Student: The target is peptidase M15A from Shewanella: MINRDLKQHISQHFLFENLIICGETATPSKIANIPQQEETWSALQQLAVHLLDPIVEQFGSITLTYGFSSPELARAISKNKNPHIAPNLDQHASHELNSKGNLICPRLGAAVDFFVDAMPEQMDEVVLWIAKNLKFDRIYYYGKSRPLHISYGPEMNQFVQLMNTNQVTGRRTPGKRAIGDNALSLLKQLDY

The starting binder is: SMSLEEAMERASGFSPEVQEVIREKFERVAAEGSQEAASDYFLWMYLKIRQKGEEEALAILRR

The predicted pose of the binder on its target:
């Protein structure tokens, strides 16, 4: 296995250990949640350097609610009736392989979900700034008081997907989506 | 998604002052949005408290 000092910096503002927090990984699971592929660590570093560090520079400290998710942990989380990541095509799995040796996420790259600590109920302002100023692969936006999902990877699509929540059932459904300049226009229309 | 009761069980090791703030914020976010939103917000509060300690986290949470 990769023997890495998790207390060392993966980027200016982040330690290796910060990027492998996933949900309540403090759930008393026996899953270590450690990347098995060196390429996963490289992808997490690129995400931290190119997205997370600039976000911290702009907004101050952030809290990652989900970072890297091993296949085993993602499966365990999905069984707890409130999965925040999809096991099969989710960039939180990065470059990891399933038990058959196949890529879990063919898109590769890496993803995190996070709050800005100074603005945990104003994530609409955060996502707008990111869309104006940073290059990214995907954004999933769930609302102004929800963590923001962002990814960095080979495709770099500037893709935004709004996610709606049914006020009665709590069920999420996909809303509008866009890429490139249309994604910025979409985000400028957010109504809180 | 996490219920208020589940959230408070997980927060039971924090001081009563912190637990009160968590309950108030959870209930408000759940009422204004959904239990799913409140569950995500709880995760943020929980992680912030563990990372910064209760005194600093309370300053952040009470803004």
């Amino acid at each position: 296995m990769i023997n890495r000092d998790l207390k060392q910096h993966i980027s200016q503002h982040f330690l290796f250990e910060n990027l492998i927090i996933c949900g309540e990984t403090a759930t008393p699971s026996k899953i270590a949640n450690i990347p098995q592929q060196e390429e996963t660590w490289s992808a997490l570093q690129q995400l931290a350097v190119h997205l997370l560090d600039p976000i911290v520079e702009q907004f101050g400290s952030i809290t990652l609610t989900y970072g890297f998710s091993s296949p085993e942990l993602a499966r365990a989380i999905s069984k707890n009736k409130n999965p925040h990541i999809a096991p099969n095509l989710d960039q939180h799995a990065s470059h990891e392989l399933n038990s058959k040796g196949n890529l879990i996420c063919p898109r590769l790259g890496a993803a995190v979900d996070f709050f800005v600590d100074a603005m945990p109920e104003q994530m609409d302002e955060v996502v707008l700034w990111i869309a104006k100023n940073l290059k990214f692969d995907r954004i999933y936006y769930y609302g102004k008081s929800r963590p923001l999902h962002i990814s960095y990877g080979p495709e770099m699509n500037q893709f935004v997907q709004l996610m709606n929540t049914n006020q009665v059932t709590g069920r999420r459904t996909p809303g509008k989506r866009a890429i490139g300049d249309n994604a910025l226009s979409l985000l400028k229309q957010l109504d809180y | 998604s996490m219920s208020l009761e589940e959230a408070m069980e997980r927060a039971s090791g924090f001081s009563p002052e912190v637990q009160e703030v968590i309950r108030e914020k959870f209930e408000r976010v759940a009422a204004e949005g959904s239990q799913e939103a409140a569950s995500d917000y709880f995760l943020w509060m929980y992680l912030k408290i563990r990372q910064k300690g209760e005194e600093e986290a309370l300053a952040i949470l009470r803004r």

Tutor: All structures and effects on binding discussed here are computational predictions, not measurements.

Student: The first round mutates the binder with Ala37Asp and Gln51Arg. What happens?

Tutor: Both sit in helix 3, with no contacts to assign because the starting binder has no reliable pose. The pair is disfavored by the calculation. The variant has no reliable pose either, so contacts cannot explain why.

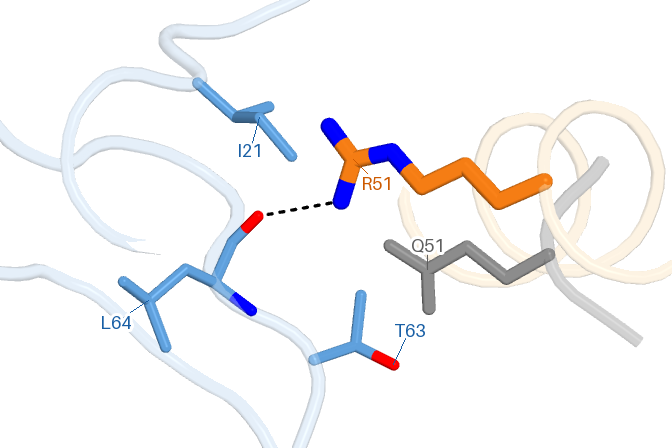
Gln51Arg near target Ile21, Thr63 and Leu64, with the old side chain gray, the new one orange and target residues blue. Dashes in these pictures mark polar contacts in a single prediction; only those that persist from model to model count as bonds in the text.

Student: What about Val29Ile in helix 2, with Asp40Gln and Gln51Arg?

Tutor: Again the original residues have no known partners. Predicted affinity falls, the placement stays uncertain, and we keep the starting design.

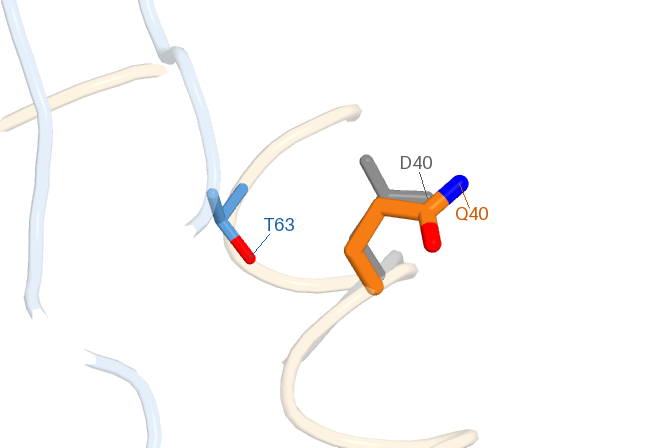
Asp40Gln near target Thr63, with the old binder laid onto the new pose.

Student: And Ser1Pro, Ala37Asp and Lys48Met?

Tutor: These alter the N-terminus and helix 3 of the same unplaced binder. The combination is strongly favored by the calculation and becomes the current lead. A credible pose appears, with Asp37 packing against target Arg146 in a salt bridge. Pro1 grazes target Asn82, and Met48 brushes target Thr63 and Asp117. The charge pairing plausibly helps, but Asp37 did not rescue round one, so the credit belongs to the set.

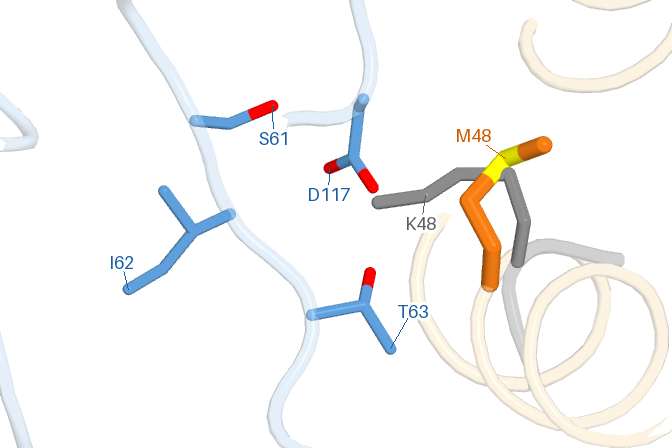
Lys48Met beside target Ser61, Ile62, Thr63 and Asp117.

Student: How do Glu36Gln and Lys52Tyr fare?

Tutor: In helix 3, Glu36 lightly touches target Arg146, Gly170 and Arg172, while Lys52 hydrogen-bonds to target Ser61 and forms a salt bridge with Asp117. Predicted affinity drops. Gln36 packs on target Arg146, Thr165 and Gly170, and Tyr52 hydrogen-bonds to Ser61 and Asp117. Each mutation removes a charge that complements its surroundings, which may outweigh the new contacts.

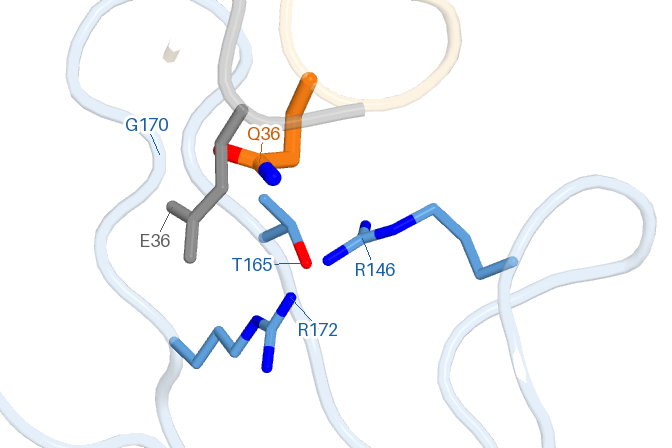
Glu36Gln among target Arg146, Thr165, Gly170 and Arg172.

Student: Suppose we combine Glu36Asp, Trp44Leu and Lys52Leu.

Tutor: That adds Trp44, which lies against target Thr63, Phe115, Asp117 and Pro120 and hydrogen-bonds to Asp117. The trio is predicted to destabilize the complex severely, leaving no trustworthy pose. Leucine can replace neither the broad indole ring nor lysine's charge, though we cannot apportion the damage.

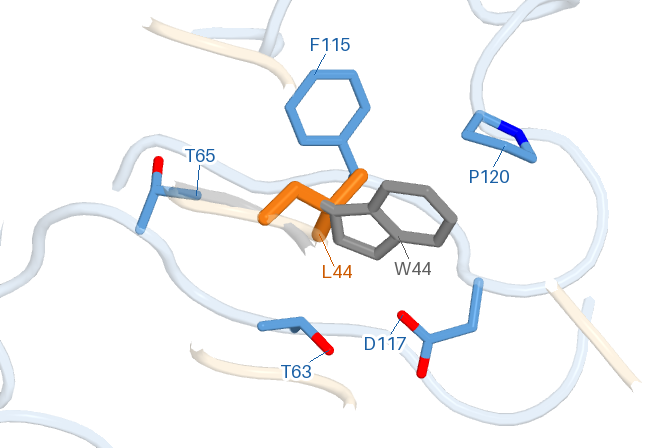
Trp44Leu near target Thr63, Phe115, Asp117 and Pro120, with the variant laid onto the earlier pose.

Student: What do Arg28Lys, Asp40Ile and Met48Asn do?

Tutor: Arg28, in helix 2, pairs with target Glu121. Asp40 forms salt bridges with target Arg146 and Arg172 and rests on Pro147, while Met48 makes only glancing contact. Predicted affinity falls sharply and the pose becomes unreliable. I suspect Ile40, which puts a hydrocarbon where the arginines had an acid, but it is not tested alone.

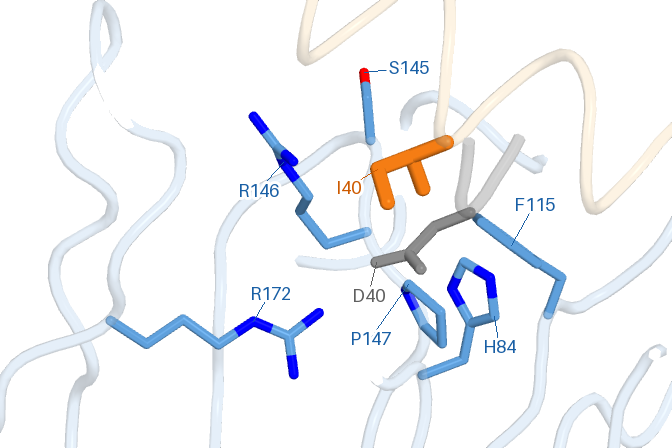
Asp40Ile near target Phe115, Arg146, Pro147 and Arg172.

Student: Then Gln51Ile with Arg63His?

Tutor: Gln51 skims target Ile21 and Thr63, and the binder's terminal Arg63 skims target Ala118. The calculation strongly disfavors the pair, and no dependable pose remains. Such faint contacts do not explain so large a loss.

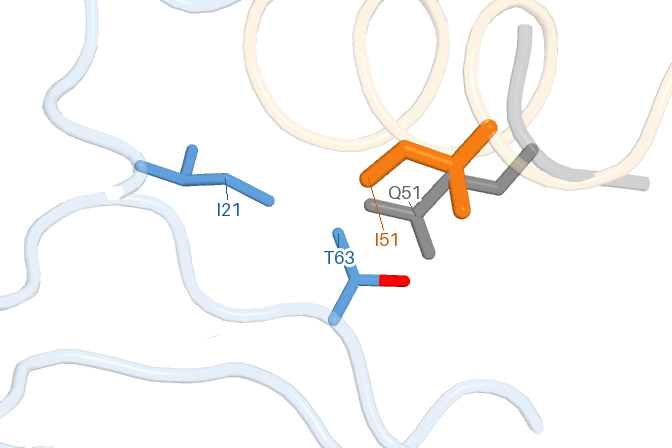
Gln51Ile beside target Ile21 and Thr63.

Student: What happens with Tyr41Phe and Leu47His?

Tutor: Both are in helix 3. Tyr41 packs on target Pro120 and Glu121, hydrogen-bonding to the latter, and Leu47 rests on target Thr65. Predicted affinity is essentially unchanged, so the current lead stays. Phe41 keeps the packing and adds target Phe115, while His47 meets target Ile21. The tyrosine hydroxyl seems dispensable, unless the two mutations offset each other.

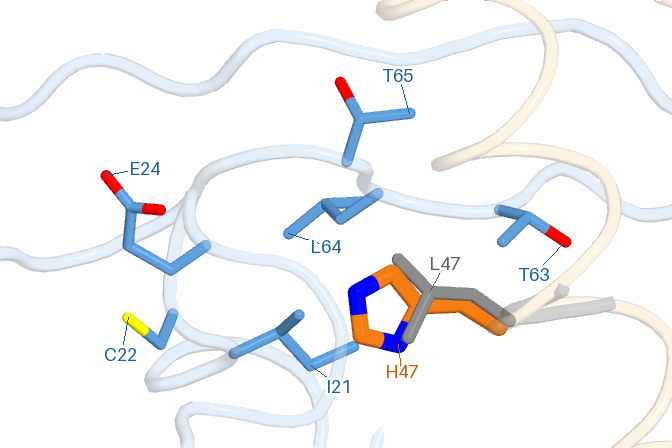
Leu47His near target Ile21, Glu24, Thr63 and Thr65.

Student: And Leu47Lys with Lys52Leu?

Tutor: Leu47 starts on target Thr65, and Lys52 on target Ser61 and Asp117. These mutations are predicted to weaken binding greatly, and the binder cannot be placed with confidence. Placing a charge at a packing site could be costly, as could stripping one from beside Asp117.

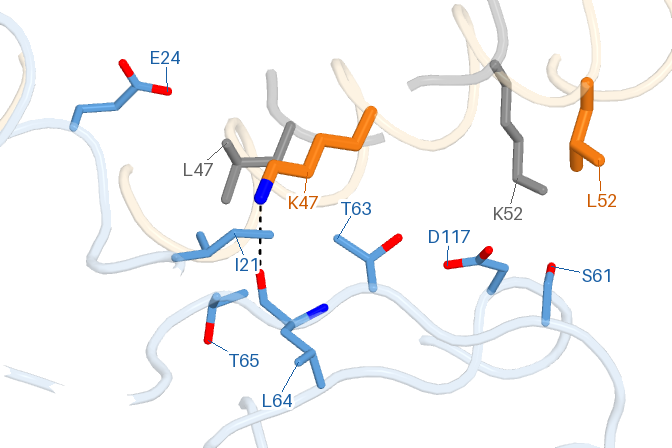
Leu47Lys and Lys52Leu near target Ser61, Thr63, Thr65 and Asp117.

Student: How about Ala38Gly and Gln51Arg?

Tutor: Ala38, in helix 3, has no consistent target contact, and Gln51 only grazes target Ile21 and Thr63. Predicted affinity rises, making this the current lead. Gly38 still makes no steady contact, but Arg51 hydrogen-bonds to target Thr63 and the Ile62 backbone and forms a salt bridge with Asp117, while binder Lys52 loses its own. Arginine's long reach is the likelier source of the gain. It also featured in the first two rounds, so it may need an already docked binder to help.

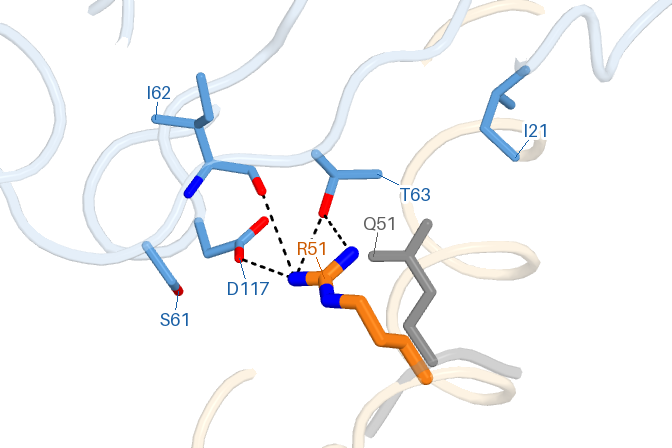
Gln51Arg beside target Ile21, Ser61, Ile62, Thr63 and Asp117.

Student: What follows from Arg28Gln and Arg51Lys?

Tutor: Arg28 pairs with target Glu121, and Arg51 has the bonds just described. The calculation disfavors this variant. Lys51 keeps the same bonding partners, whereas Gln28 loses steady contact, which points to the missing Glu121 salt bridge without proving it.

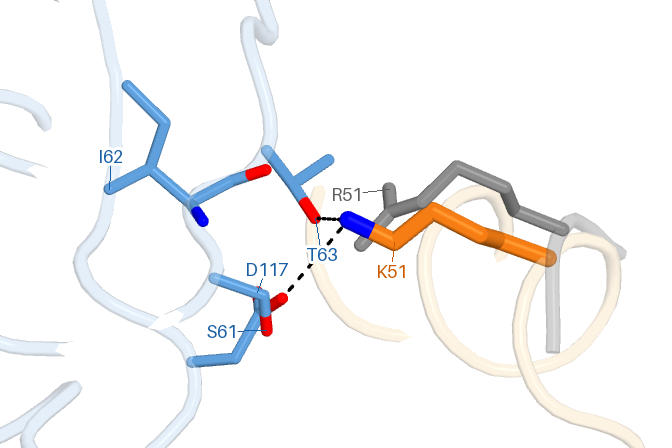
Arg51Lys beside target Ser61, Ile62, Thr63 and Asp117.

Student: And Arg10Leu together with Trp44Tyr?

Tutor: Arg10, in helix 1, packs on target Thr27, and Trp44 covers the target patch around Phe115. Predicted affinity drops steeply. Leu10 only brushes Thr27. Tyr44 keeps tryptophan's packing partners, but its hydrogen bond goes to the backbone of target Asp117. The smaller ring may fit less well, although the contacts change little for such a loss.

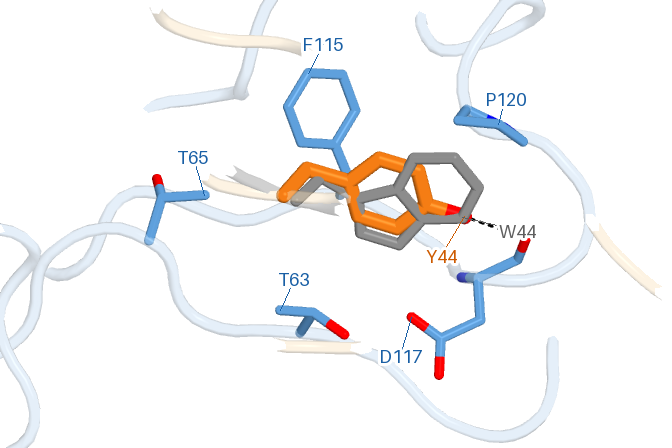
Trp44Tyr against target Thr63, Thr65, Phe115, Asp117 and Pro120.

Student: What about Tyr41Arg and Leu43Tyr?

Tutor: Tyr41 lies on target Pro120 and Glu121, and Leu43, also in helix 3, on target Gly23 and Thr65. The pair is predicted to destabilize the complex. The pose shifts, Arg41 forms a salt bridge with Glu121, Tyr43 has no steady contact, and binder Glu36 loses its salt bridge to target Arg172. The new charge pair apparently cannot repay those losses.

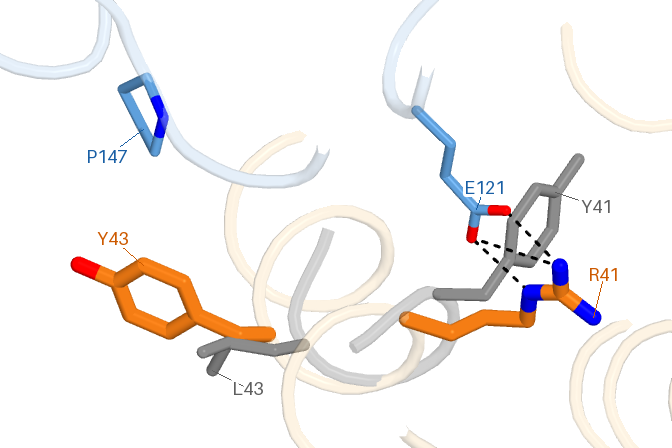
Tyr41Arg and Leu43Tyr with target Glu121 and Pro147, the old binder laid onto the new pose.

Student: How do Asp37Ile and Arg51Tyr turn out?

Tutor: Asp37 pairs with target Arg146, and Arg51 bonds to target Ile62, Thr63 and Asp117. They are heavily disfavored by the calculation. In a shifted pose, Ile37 loses contact and Tyr51 merely packs on target Ile21. Binder Lys52 takes over the hydrogen bonds to Ile62 and Thr63, but losing salt bridges at both ends of the interface probably dominates.

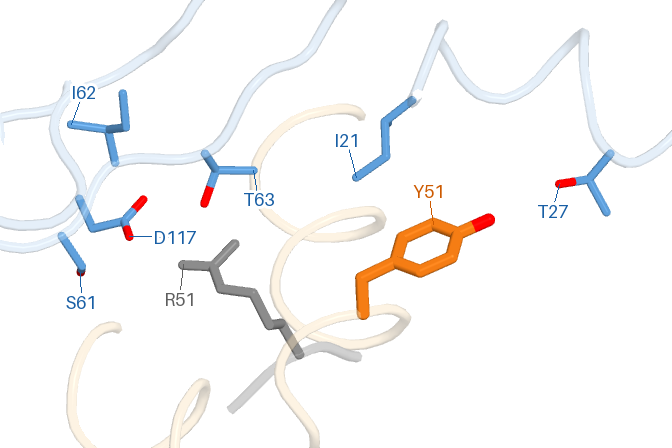
Arg51Tyr near target Ile21, Ile62, Thr63 and Asp117.

Student: Now Arg10Ile and Val29Ile?

Tutor: Arg10 rests on target Thr27, while Val29 has no lasting target contact. The pair is predicted to stabilize the complex and becomes the current lead. Ile10 packs on target Thr25, as binder Leu43 and Tyr46 now do, and the longer Ile29 reaches target Glu121. Snugger packing at the edges is a plausible reason, though neither mutation is isolated.

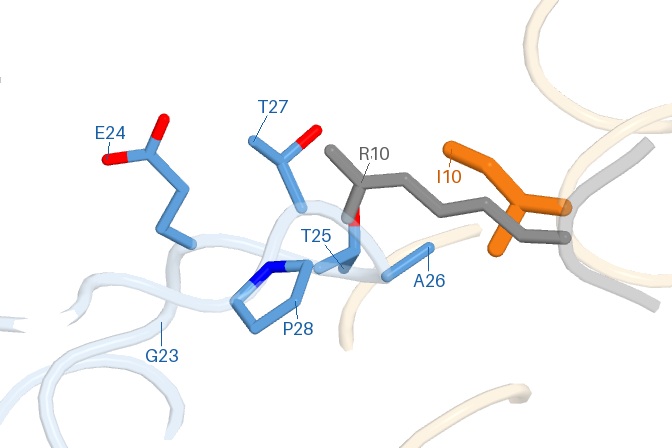
Arg10Ile beside the target stretch from Gly23 to Pro28, including Thr25 and Thr27.

Student: What do Ile29Asn and Arg51Tyr bring?

Tutor: Ile29 packs on target Glu121, and Arg51 holds its bonds around target Asp117. Predicted affinity plunges and no convincing pose survives. Tyr51 again accompanies a large loss, consistent with a need for positive charge there, though polar Asn29 may also disturb the packing.

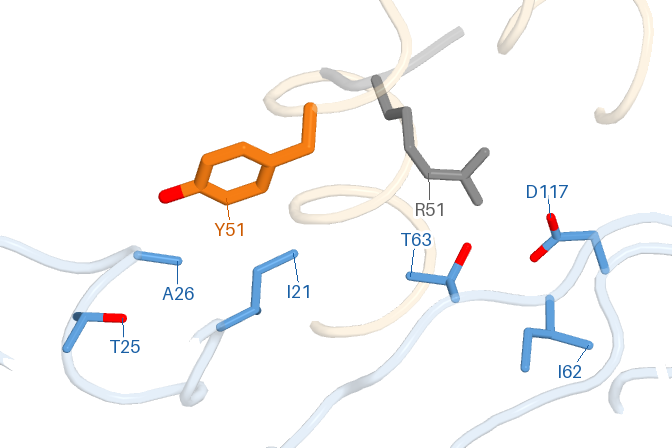
Arg51Tyr near target Ile21, Thr25, Ile62, Thr63 and Asp117.

Student: And Ile29Phe, Tyr41Glu and Met48Trp?

Tutor: Ile29 and Tyr41 both touch target Glu121, with Tyr41 also on Phe115 and Pro120. Met48 lightly meets target Thr63 and Asp117. The calculation strongly disfavors the set, and the pose is uncertain. Glu41 would bring an acid next to Glu121, and the bulky new rings may crowd their neighbors.

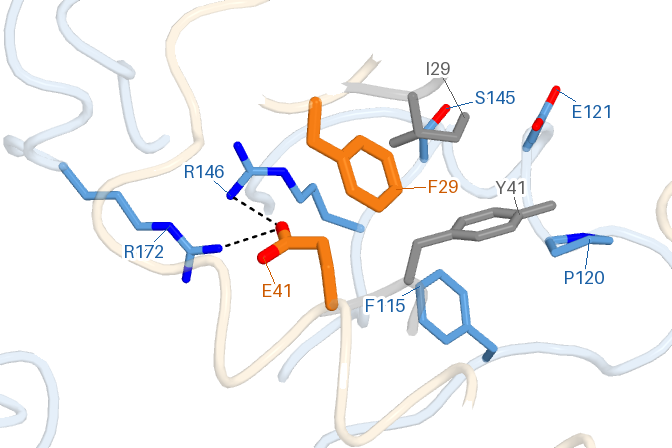
Tyr41Glu and Ile29Phe near target Phe115, Pro120, Glu121 and Arg146.

Student: What happens with Leu43Ile and Trp44Tyr?

Tutor: Leu43 packs on target Gly23, Thr25 and Thr65, and Trp44 on target Thr63, Phe115, Asp117 and Pro120. The pair is predicted to destabilize the complex greatly. Ile43 keeps Thr65 but trades its other partners for target Glu24. Tyr44 again bonds to the Asp117 backbone, and binder Lys52 regains its salt bridge. Every Trp44 replacement accompanies a large loss, suggesting that the indole matters, although none is tested alone.

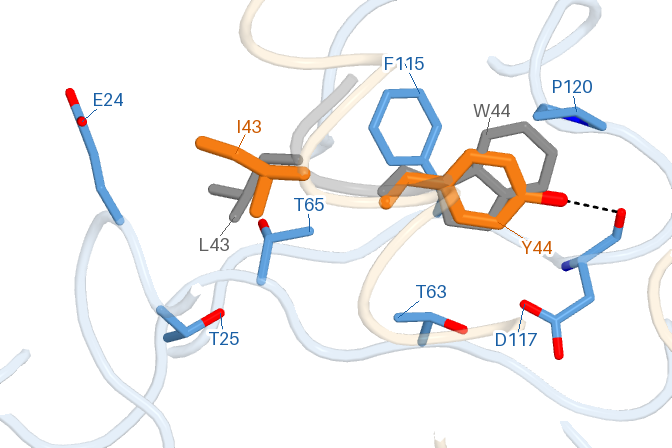
Trp44Tyr and Leu43Ile near target Glu24, Thr25, Thr65, Phe115 and Asp117.

Student: Which design comes out best overall?

Tutor: The one from round fifteen, carrying Ser1Pro, Arg10Ile, Val29Ile, Ala37Asp, Ala38Gly, Lys48Met and Gln51Arg. It has a confident pose and far higher predicted affinity than the start.

Its sequence is: PMSLEEAMEIASGFSPEVQEVIREKFERIAAEGSQEDGSDYFLWMYLMIRRKGEEEALAILRR

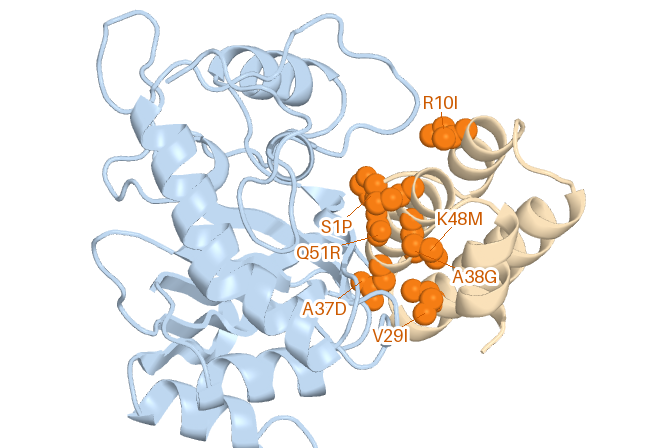
The final complex, with the target pale blue, the binder pale orange and side chains that differ from the start as orange spheres.

Student: So what does this target want from a binder?

Tutor: The predictions favor a helix 3 that is acidic at one end, aromatic in the middle and basic at the other. Binder Glu36, Asp37 and Asp40 face the target's Arg146 and Arg172. Trp44 and an aromatic ring at 41 cover the target surface around Phe115 and Pro120. Arg51 and Lys52 supply positive charge and hydrogen bonds to target Ser61, Ile62, Thr63 and Asp117. At the edges, binder Arg28 pairs with target Glu121, while Ile10, Ile29 and Leu43 provide close packing.

Since the mutations came in groups, the cautions for individual positions are inferences. The predictions argue against neutralizing those charged residues, shrinking Trp44, reshaping Leu43, or placing a charge at binder position 41 or 47.